The target is a secretion system C-terminal sorting domain-containing protein from Chryseobacterium.

Target sequence: MNKKLSICAVVLGIQISAQCNSLTLPYTEDFESVTTPALPACTTIQNAGTGSNWVTRQGAFTGIDSKALTYRYDSSNDANAWFFTPGLNLTGGVEYKLTYTYSGSGFEEKLKIAYGTSNSSTSMTNQLADYPDIIDEEAHTESVTFTPSATGVYYMGFNCYSVADQFFLQVDDINVIASQLSTSEVMNRNNAVKIYPNPFVDMIHINKVEDVRSVSVTDISGKLLKTVDKPSTELYLKELGPGLYMLKLEMKDGSQKVIKIIKN

Starting nanobody sequence: EVQLVESGGGLVQPGRSLTLSCAASGFTGPPDYMGWYRQAPGKQRELVAAIASRSTSYADSVKGRFTISRDNAKNSIYLQMNSLRPEDTALYYCAAFRFADNRSYWGQGTQVTVSS

Predicted starting complex, target first:
Amino acid sequence: MNKKLSICAVVLGIQISAQCNSLTLPYTEDFESVTTPALPACTTIQNAGTGSNWVTRQGAFTGIDSKALTYRYDSSNDANAWFFTPGLNLTGGVEYKLTYTYSGSGFEEKLKIAYGTSNSSTSMTNQLADYPDIIDEEAHTESVTFTPSATGVYYMGFNCYSVADQFFLQVDDINVIASQLSTSEVMNRNNAVKIYPNPFVDMIHINKVEDVRSVSVTDISGKLLKTVDKPSTELYLKELGPGLYMLKLEMKDGSQKVIKIIKN
Amino acid sequence: EVQLVESGGGLVQPGRSLTLSCAASGFTGPPDYMGWYRQAPGKQRELVAAIASRSTSYADSVKGRFTISRDNAKNSIYLQMNSLRPEDTALYYCAAFRFADNRSYWGQGTQVTVSS
């Protein structure tokens, strides 16, 4: 058994692909698509201590009521558990914004956040935040910015380092965007354009289509496949083969939204 | 079937004391966590006091006034509430968690009313 067996595919059954490509932003993880206690595809964990490890769990006893990344305590051993996002394609010199929600359970929890160039605790040399005294049970939504020095693939790491014999620490709603898109992210939360179904067969519905200037579809390599100016509420994509695509919506307010879509 | 049954609530004058009890039954082994939560009208449910293995936690608003204790033999917890205030008026719930079950359990609640 490989000690890195916390690979993204192991918890979801025999149909999960072992290949995890790095992702283009934006990255969002709300943990709602998993079956607990499984981790999202292409995320990883590492226990760098002797305590428990991260799992997914329905919220309870914290300020988070939905599925969330959860550290459940060990009565005898301190925590040193890491959760890593998938690899994210970032450009050196560009400022990015990481947003997340965390909550303790009223005991004393400790959370540290960092980034690095691999999904390993030893690569997490760029500390972003440290919360050594999470003593309430309320949800806290926080944002931090960072600028990687070189273009490459980066991993965001979430480290629970609570002392033994506390209770739950939860993390939810992880989001990474370029900072110049933060106004678009706020608008997306409040007046989000949505597409459905996903996966789709031949057609996607776009709600609030009146806010959309144009739509383009690319494959995973970035090759442009289709552009539709002034789209209707129904976007027909029968001509595409089954597979993974990126849907880019250019909004009338100048913002952009990029959505991963899956054609069956 | 697991059950948590709260008792000991009632109407009490400010400055007086009450003891809440929560009896747990139906567990195949002791809970790993037990606690008291409360919900006042128009407010979210909040932690009052909890006990994990040996660690305890108290809400700031009750520290020094409330004491949680646990009777391992009876799978019961108690909340000694001293120096009660009108803002302590709430429905008080017992909660438990057991790692072996990977589940949380909640009681039905017992009303505490502190009337000035």

Every structure and change in binding described here is a computer prediction, not a measurement.

The first variant pairs S53N in the binder's CDR2 with N102Y in CDR3 (numbering is sequential along each chain). Ser53 makes a backbone hydrogen bond to target Asp165, and Asn102 hydrogen bonds to target Arg57. If these swaps are made, the binder is predicted to bind worse. Asn53 merely rests against Asp165, while Tyr102 leaves Arg57 to bond and pack with target Arg72. Either lost bond could be responsible, and the starting design remains the running best.

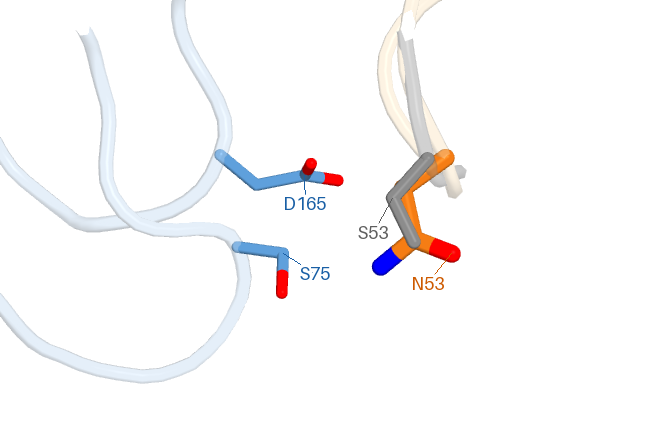
S53N near target Ser75 and Asp165, with the old side chain gray, the new one orange and target residues blue. These views use one predicted model apiece and draw its polar contacts as dashes; the text follows the consensus of the predictions, so the two can differ.

The next variant tries S53F with N102Y, changing the same partners of Asp165 and Arg57. Compared with the running best, it is predicted to reduce affinity sharply. No reliable binding pose emerges. Only position 53 differs from the previous variant, which suggests that a wholly nonpolar side chain suits this polar spot less than asparagine does.

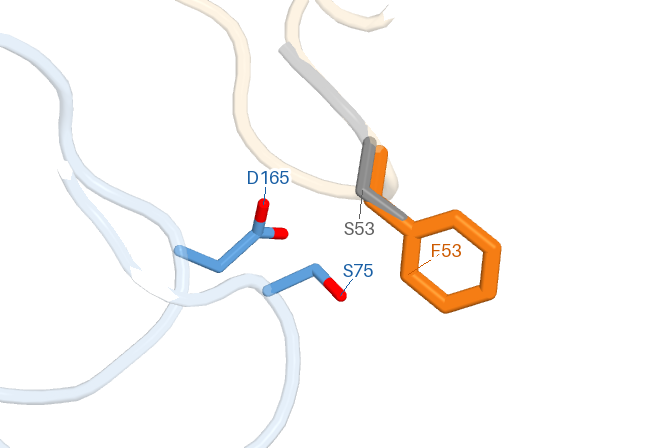
S53F beside target Ser75 and Asp165.

A52S comes with S57Y. Binder Ala52 lies against target Tyr73 and Phe107, while Ser57 touches Phe107 and hydrogen bonds to the backbone of target Gly106. The pair is expected to lower affinity greatly. The binder cannot be placed with confidence, so added polarity at 52 and added bulk at 57 are both only possible causes.

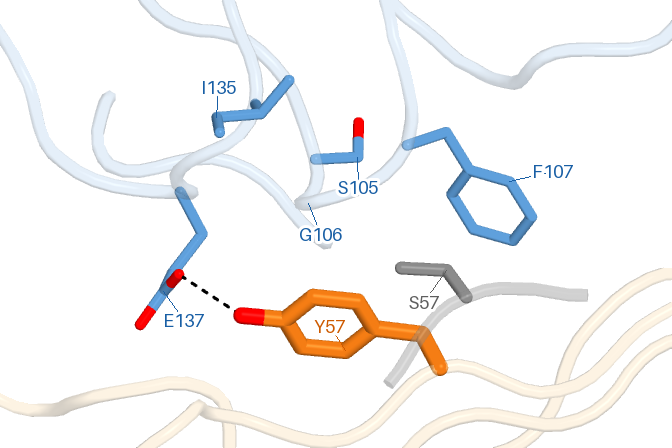
S57Y among target Ser105, Gly106, Phe107 and Glu137.

A50M and S55N replace two binder residues that touch target Phe107, with Ser55 also making several hydrogen bonds to Asp165. This variant is predicted to lose much of its affinity. Its pose is uncertain. Methionine may crowd Phe107, though the two effects cannot be separated here.

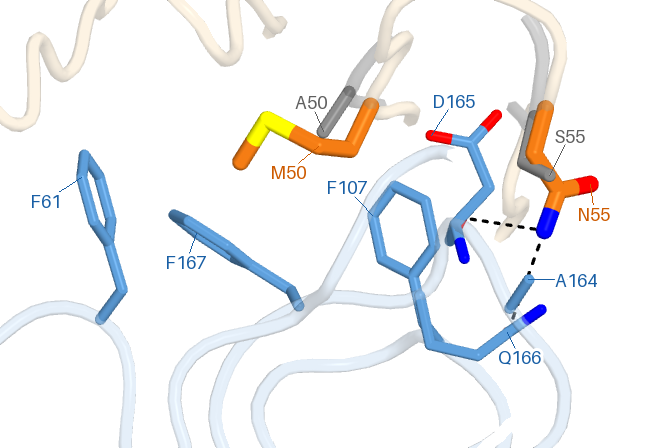
S55N and A50M with target Phe61, Phe107 and Asp165.

R54V changes a CDR2 residue that holds target Asp165 through a backbone hydrogen bond. With this swap, the binder is expected to bind better, and it becomes the running best. Val54 makes the same bond, so the contacts do not explain the gain. Perhaps the branched side chain steadies the loop.

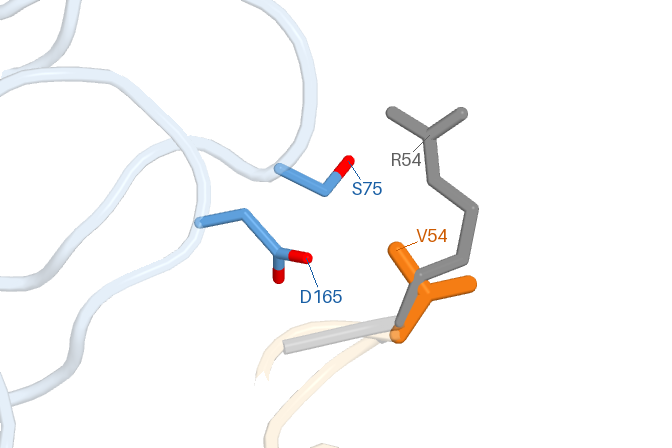
R54V near target Ser75 and Asp165.

A52S is now tried alone. In the running best, Ala52 nestles among target Tyr73, Phe107 and Asp165. Against that design, the swap is predicted to reduce affinity severely. There is no dependable pose to inspect, but a likely reason is that burying a hydroxyl against aromatic rings strips away its water without adequate compensation.

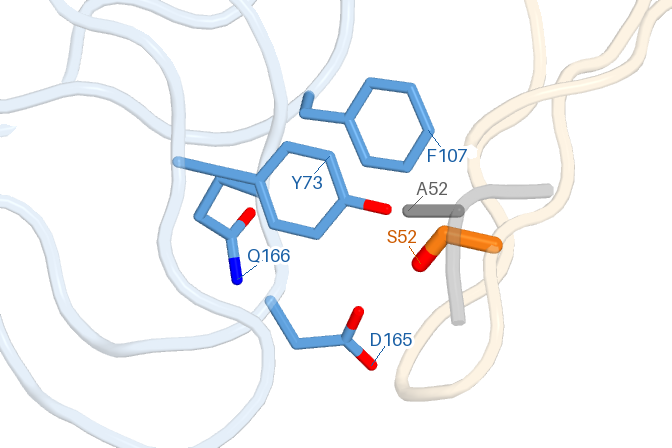
A52S laid onto the earlier design's pose, with target Tyr73, Phe107 and Asp165.

A50L with S55G alters the binder's alanine against target Phe107 and its serine bonded to Asp165. These swaps are expected to lower affinity greatly. No clear pose is found. Leucine may be too large, as methionine may have been, while glycine removes a hydrogen-bonding side chain and could loosen the loop.

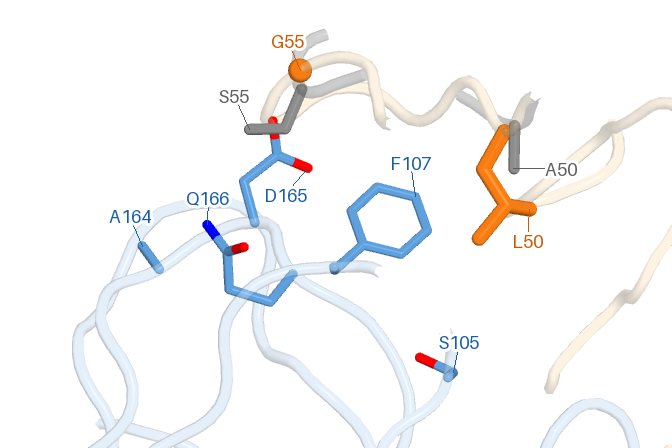
S55G and A50L laid onto the earlier design's pose, with target Phe107 and Asp165.

V54K is paired with S57D. Binder Val54 has its backbone bond to target Asp165, and Ser57 meets target Gly106 and Phe107. The variant is predicted to lose a great deal of affinity. Its placement is unresolved. A carboxylate beside the Phe107 ring could be costly, and the pair also gives up the helpful valine.

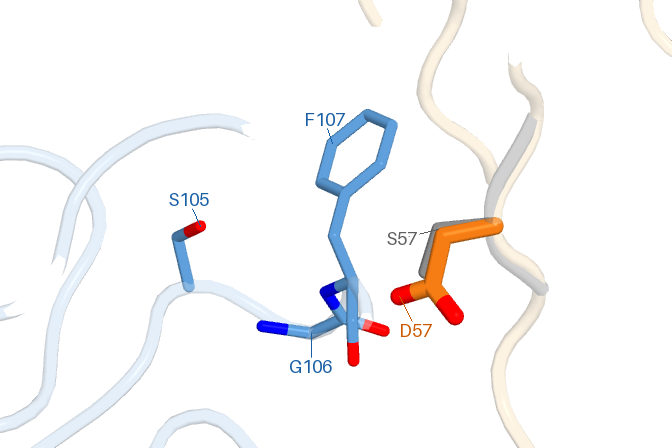
S57D laid onto the earlier design's pose, with target Ser105, Gly106 and Phe107.

S55Y and S57L replace two binder serines that touch target Phe107 and bond to Asp165 and Gly106, respectively. If both swaps are made, modelled binding is far worse. No trustworthy pose results. Larger side chains probably cannot reproduce the serines' close hydrogen bonds.

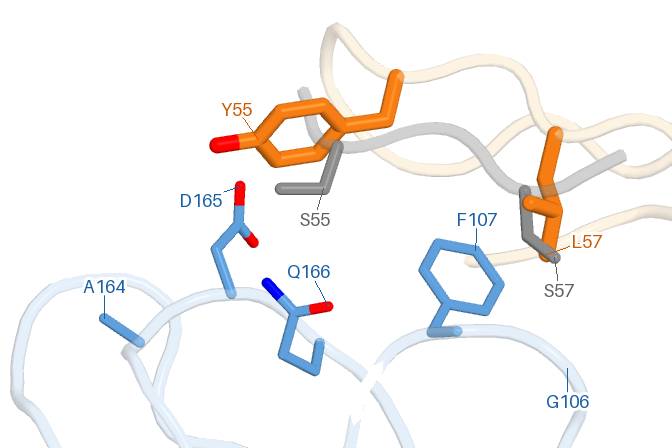
S55Y and S57L around target Gly106, Phe107 and Asp165.

S53N returns alongside F99Y. Binder Ser53 bonds to Asp165, and Phe99 in CDR3 sits against target Arg72, Tyr73, Phe167 and Phe168. Relative to the running best, the pair is predicted to reduce affinity. Asn53 keeps the backbone bond this time, but Tyr99 touches only Arg72, and binder Ala52 loses Tyr73. The added hydroxyl may fit this aromatic patch poorly, although Asn53 could contribute too.

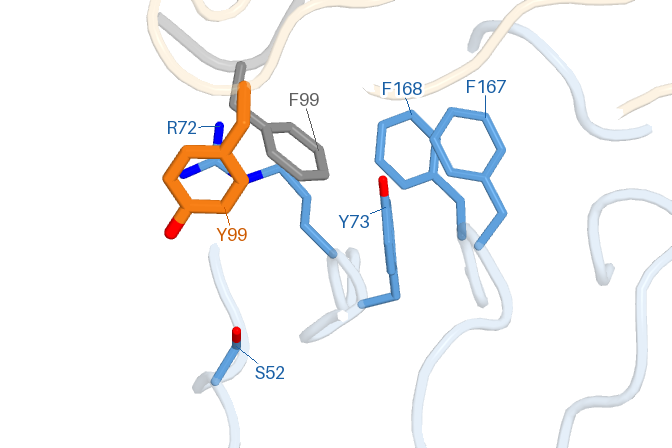
F99Y with target Arg72, Tyr73, Phe167 and Phe168.

P30G accompanies S53Y. Pro30 in CDR1 has no consistent target contact, while Ser53 has its backbone bond to Asp165. These swaps are expected to raise affinity, and both join Val54 in the running best. Tyr53 keeps the bond and leans on target Ser75, while Gly30 still has no steady partner. Elsewhere, binder Ser104 gains a hydrogen bond to target Arg57, though Phe97 loses target Phe61 and Phe99 loses target Phe167 and Phe168. The gain could reflect the tyrosine's packing, a more flexible CDR1, or both.

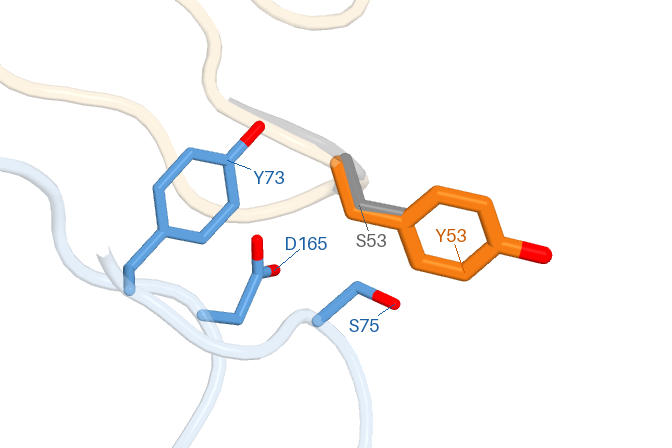
S53Y beside target Tyr73, Ser75 and Asp165.

A52H comes with S104T. Binder Ala52 contacts target Tyr73, Phe107 and Asp165, while Ser104 bonds to Arg57 and touches Phe61. This variant is predicted to lose affinity heavily. It has no convincing pose. Since even serine is poorly tolerated at 52, histidine is the likelier cause, but threonine is untested alone.

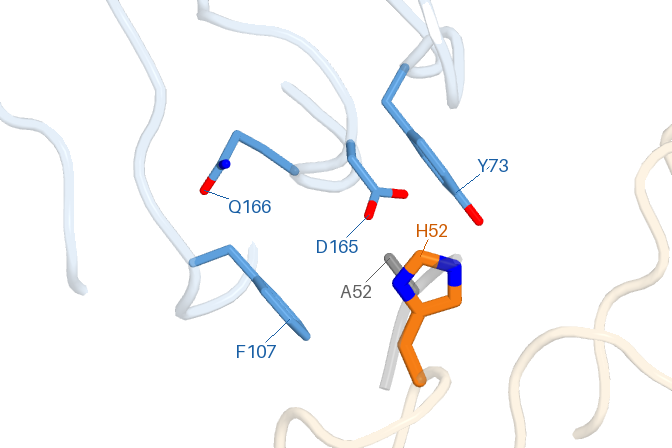
A52H among target Tyr73, Phe107 and Asp165.

S55N is combined with N102D. Binder Ser55 touches target Phe107 and bonds to Asp165, and Asn102 now hydrogen bonds to target Arg57 and Arg72. With both swaps, the binder is predicted to bind better, and they are carried forward. Asp102 forms salt bridges with both arginines. Asn55 keeps the backbone bonds with Asp165, but loses the serine's bond to that side chain and its contact with Phe107. Charge pairing plausibly drives the gain, though neither swap is isolated. That Asn55 is tolerated here also points toward A50M as the trouble in their earlier pairing.

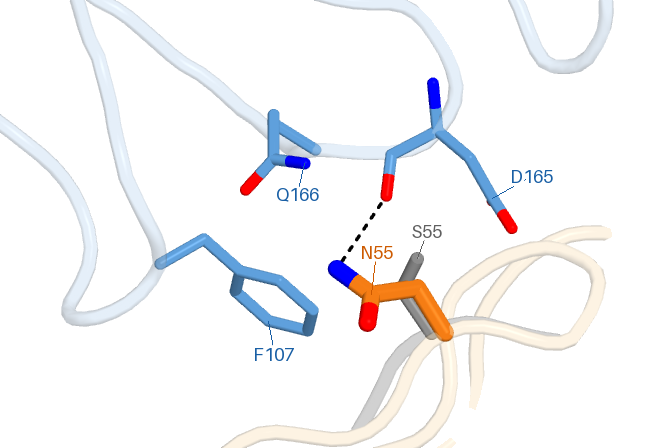
S55N with target Phe107, Asp165 and Gln166.

D32Y is paired with Y53F. Asp32 in CDR1 makes a backbone hydrogen bond to target Tyr73, while Tyr53 touches Ser75 and bonds to Asp165. Compared with the running best, the pair is predicted to reduce affinity sharply. Tyr32 packs against target Tyr73, Ser75 and Phe167 and bonds to Asp165 and the Gln166 backbone, and other contacts appear elsewhere. However, the backbone bond to Tyr73 disappears, Phe53 no longer reaches Ser75, and Ala52 loses Tyr73. With so much gained, contacts alone do not readily explain the drop.

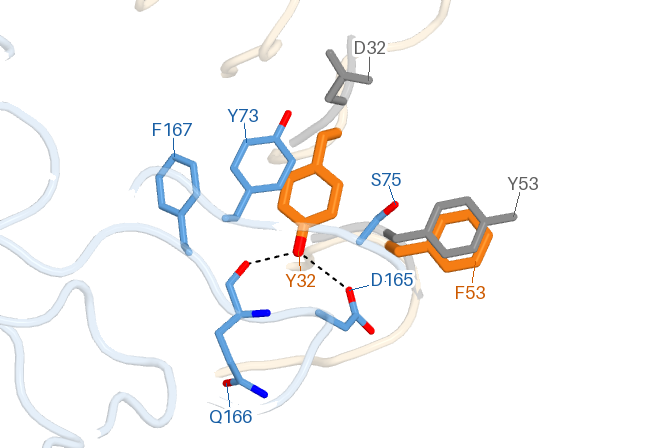
D32Y and Y53F with target Tyr73, Ser75, Asp165, Gln166 and Phe167.

The best design overall carries P30G, S53Y, R54V, S55N and N102D. It has a confidently modelled interface and is predicted to bind far better than the starting nanobody.

Final sequence: EVQLVESGGGLVQPGRSLTLSCAASGFTGGPDYMGWYRQAPGKQRELVAAIAYVNTSYADSVKGRFTISRDNAKNSIYLQMNSLRPEDTALYYCAAFRFADDRSYWGQGTQVTVSS

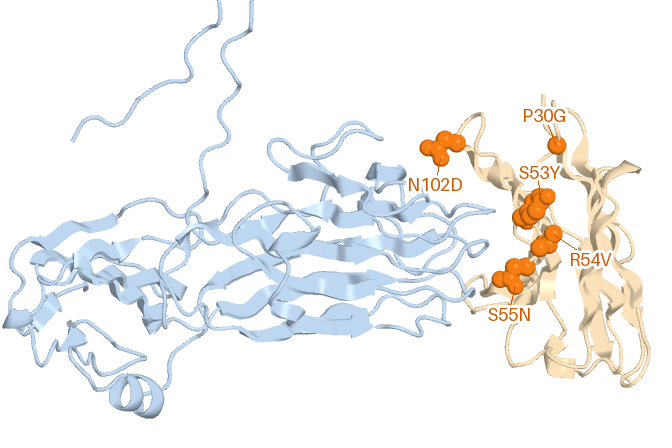
The whole final complex, with the target pale blue, the binder pale orange and side chains that differ from the start as orange spheres.

The predictions favor a binder that covers this target's aromatic residues and pairs with the charges beside them. Binder Tyr37, Ala95, Ser104 and Trp106 cover target Phe61, while binder Tyr33, Phe97 and Phe99 between them meet target Tyr73, Phe107, Phe167 and Phe168. In CDR2, the preferred side chains against target Phe107 are small: alanine at 50 and especially 52, and serine at 57. Positions 53 to 55 hold target Asp165 through backbone hydrogen bonds, and do best with tyrosine at 53, valine at 54 and a compact polar residue at 55. In CDR3, an acidic residue at 102 appears to suit target Arg57 and Arg72.

The clearest thing to avoid is added polarity at 52. Evidence from paired swaps also argues against bulk at 50, 55 or 57, negative charge at 57, phenylalanine at 53, and tyrosine at 32, 99 or 102, even where the new side chain makes more contacts.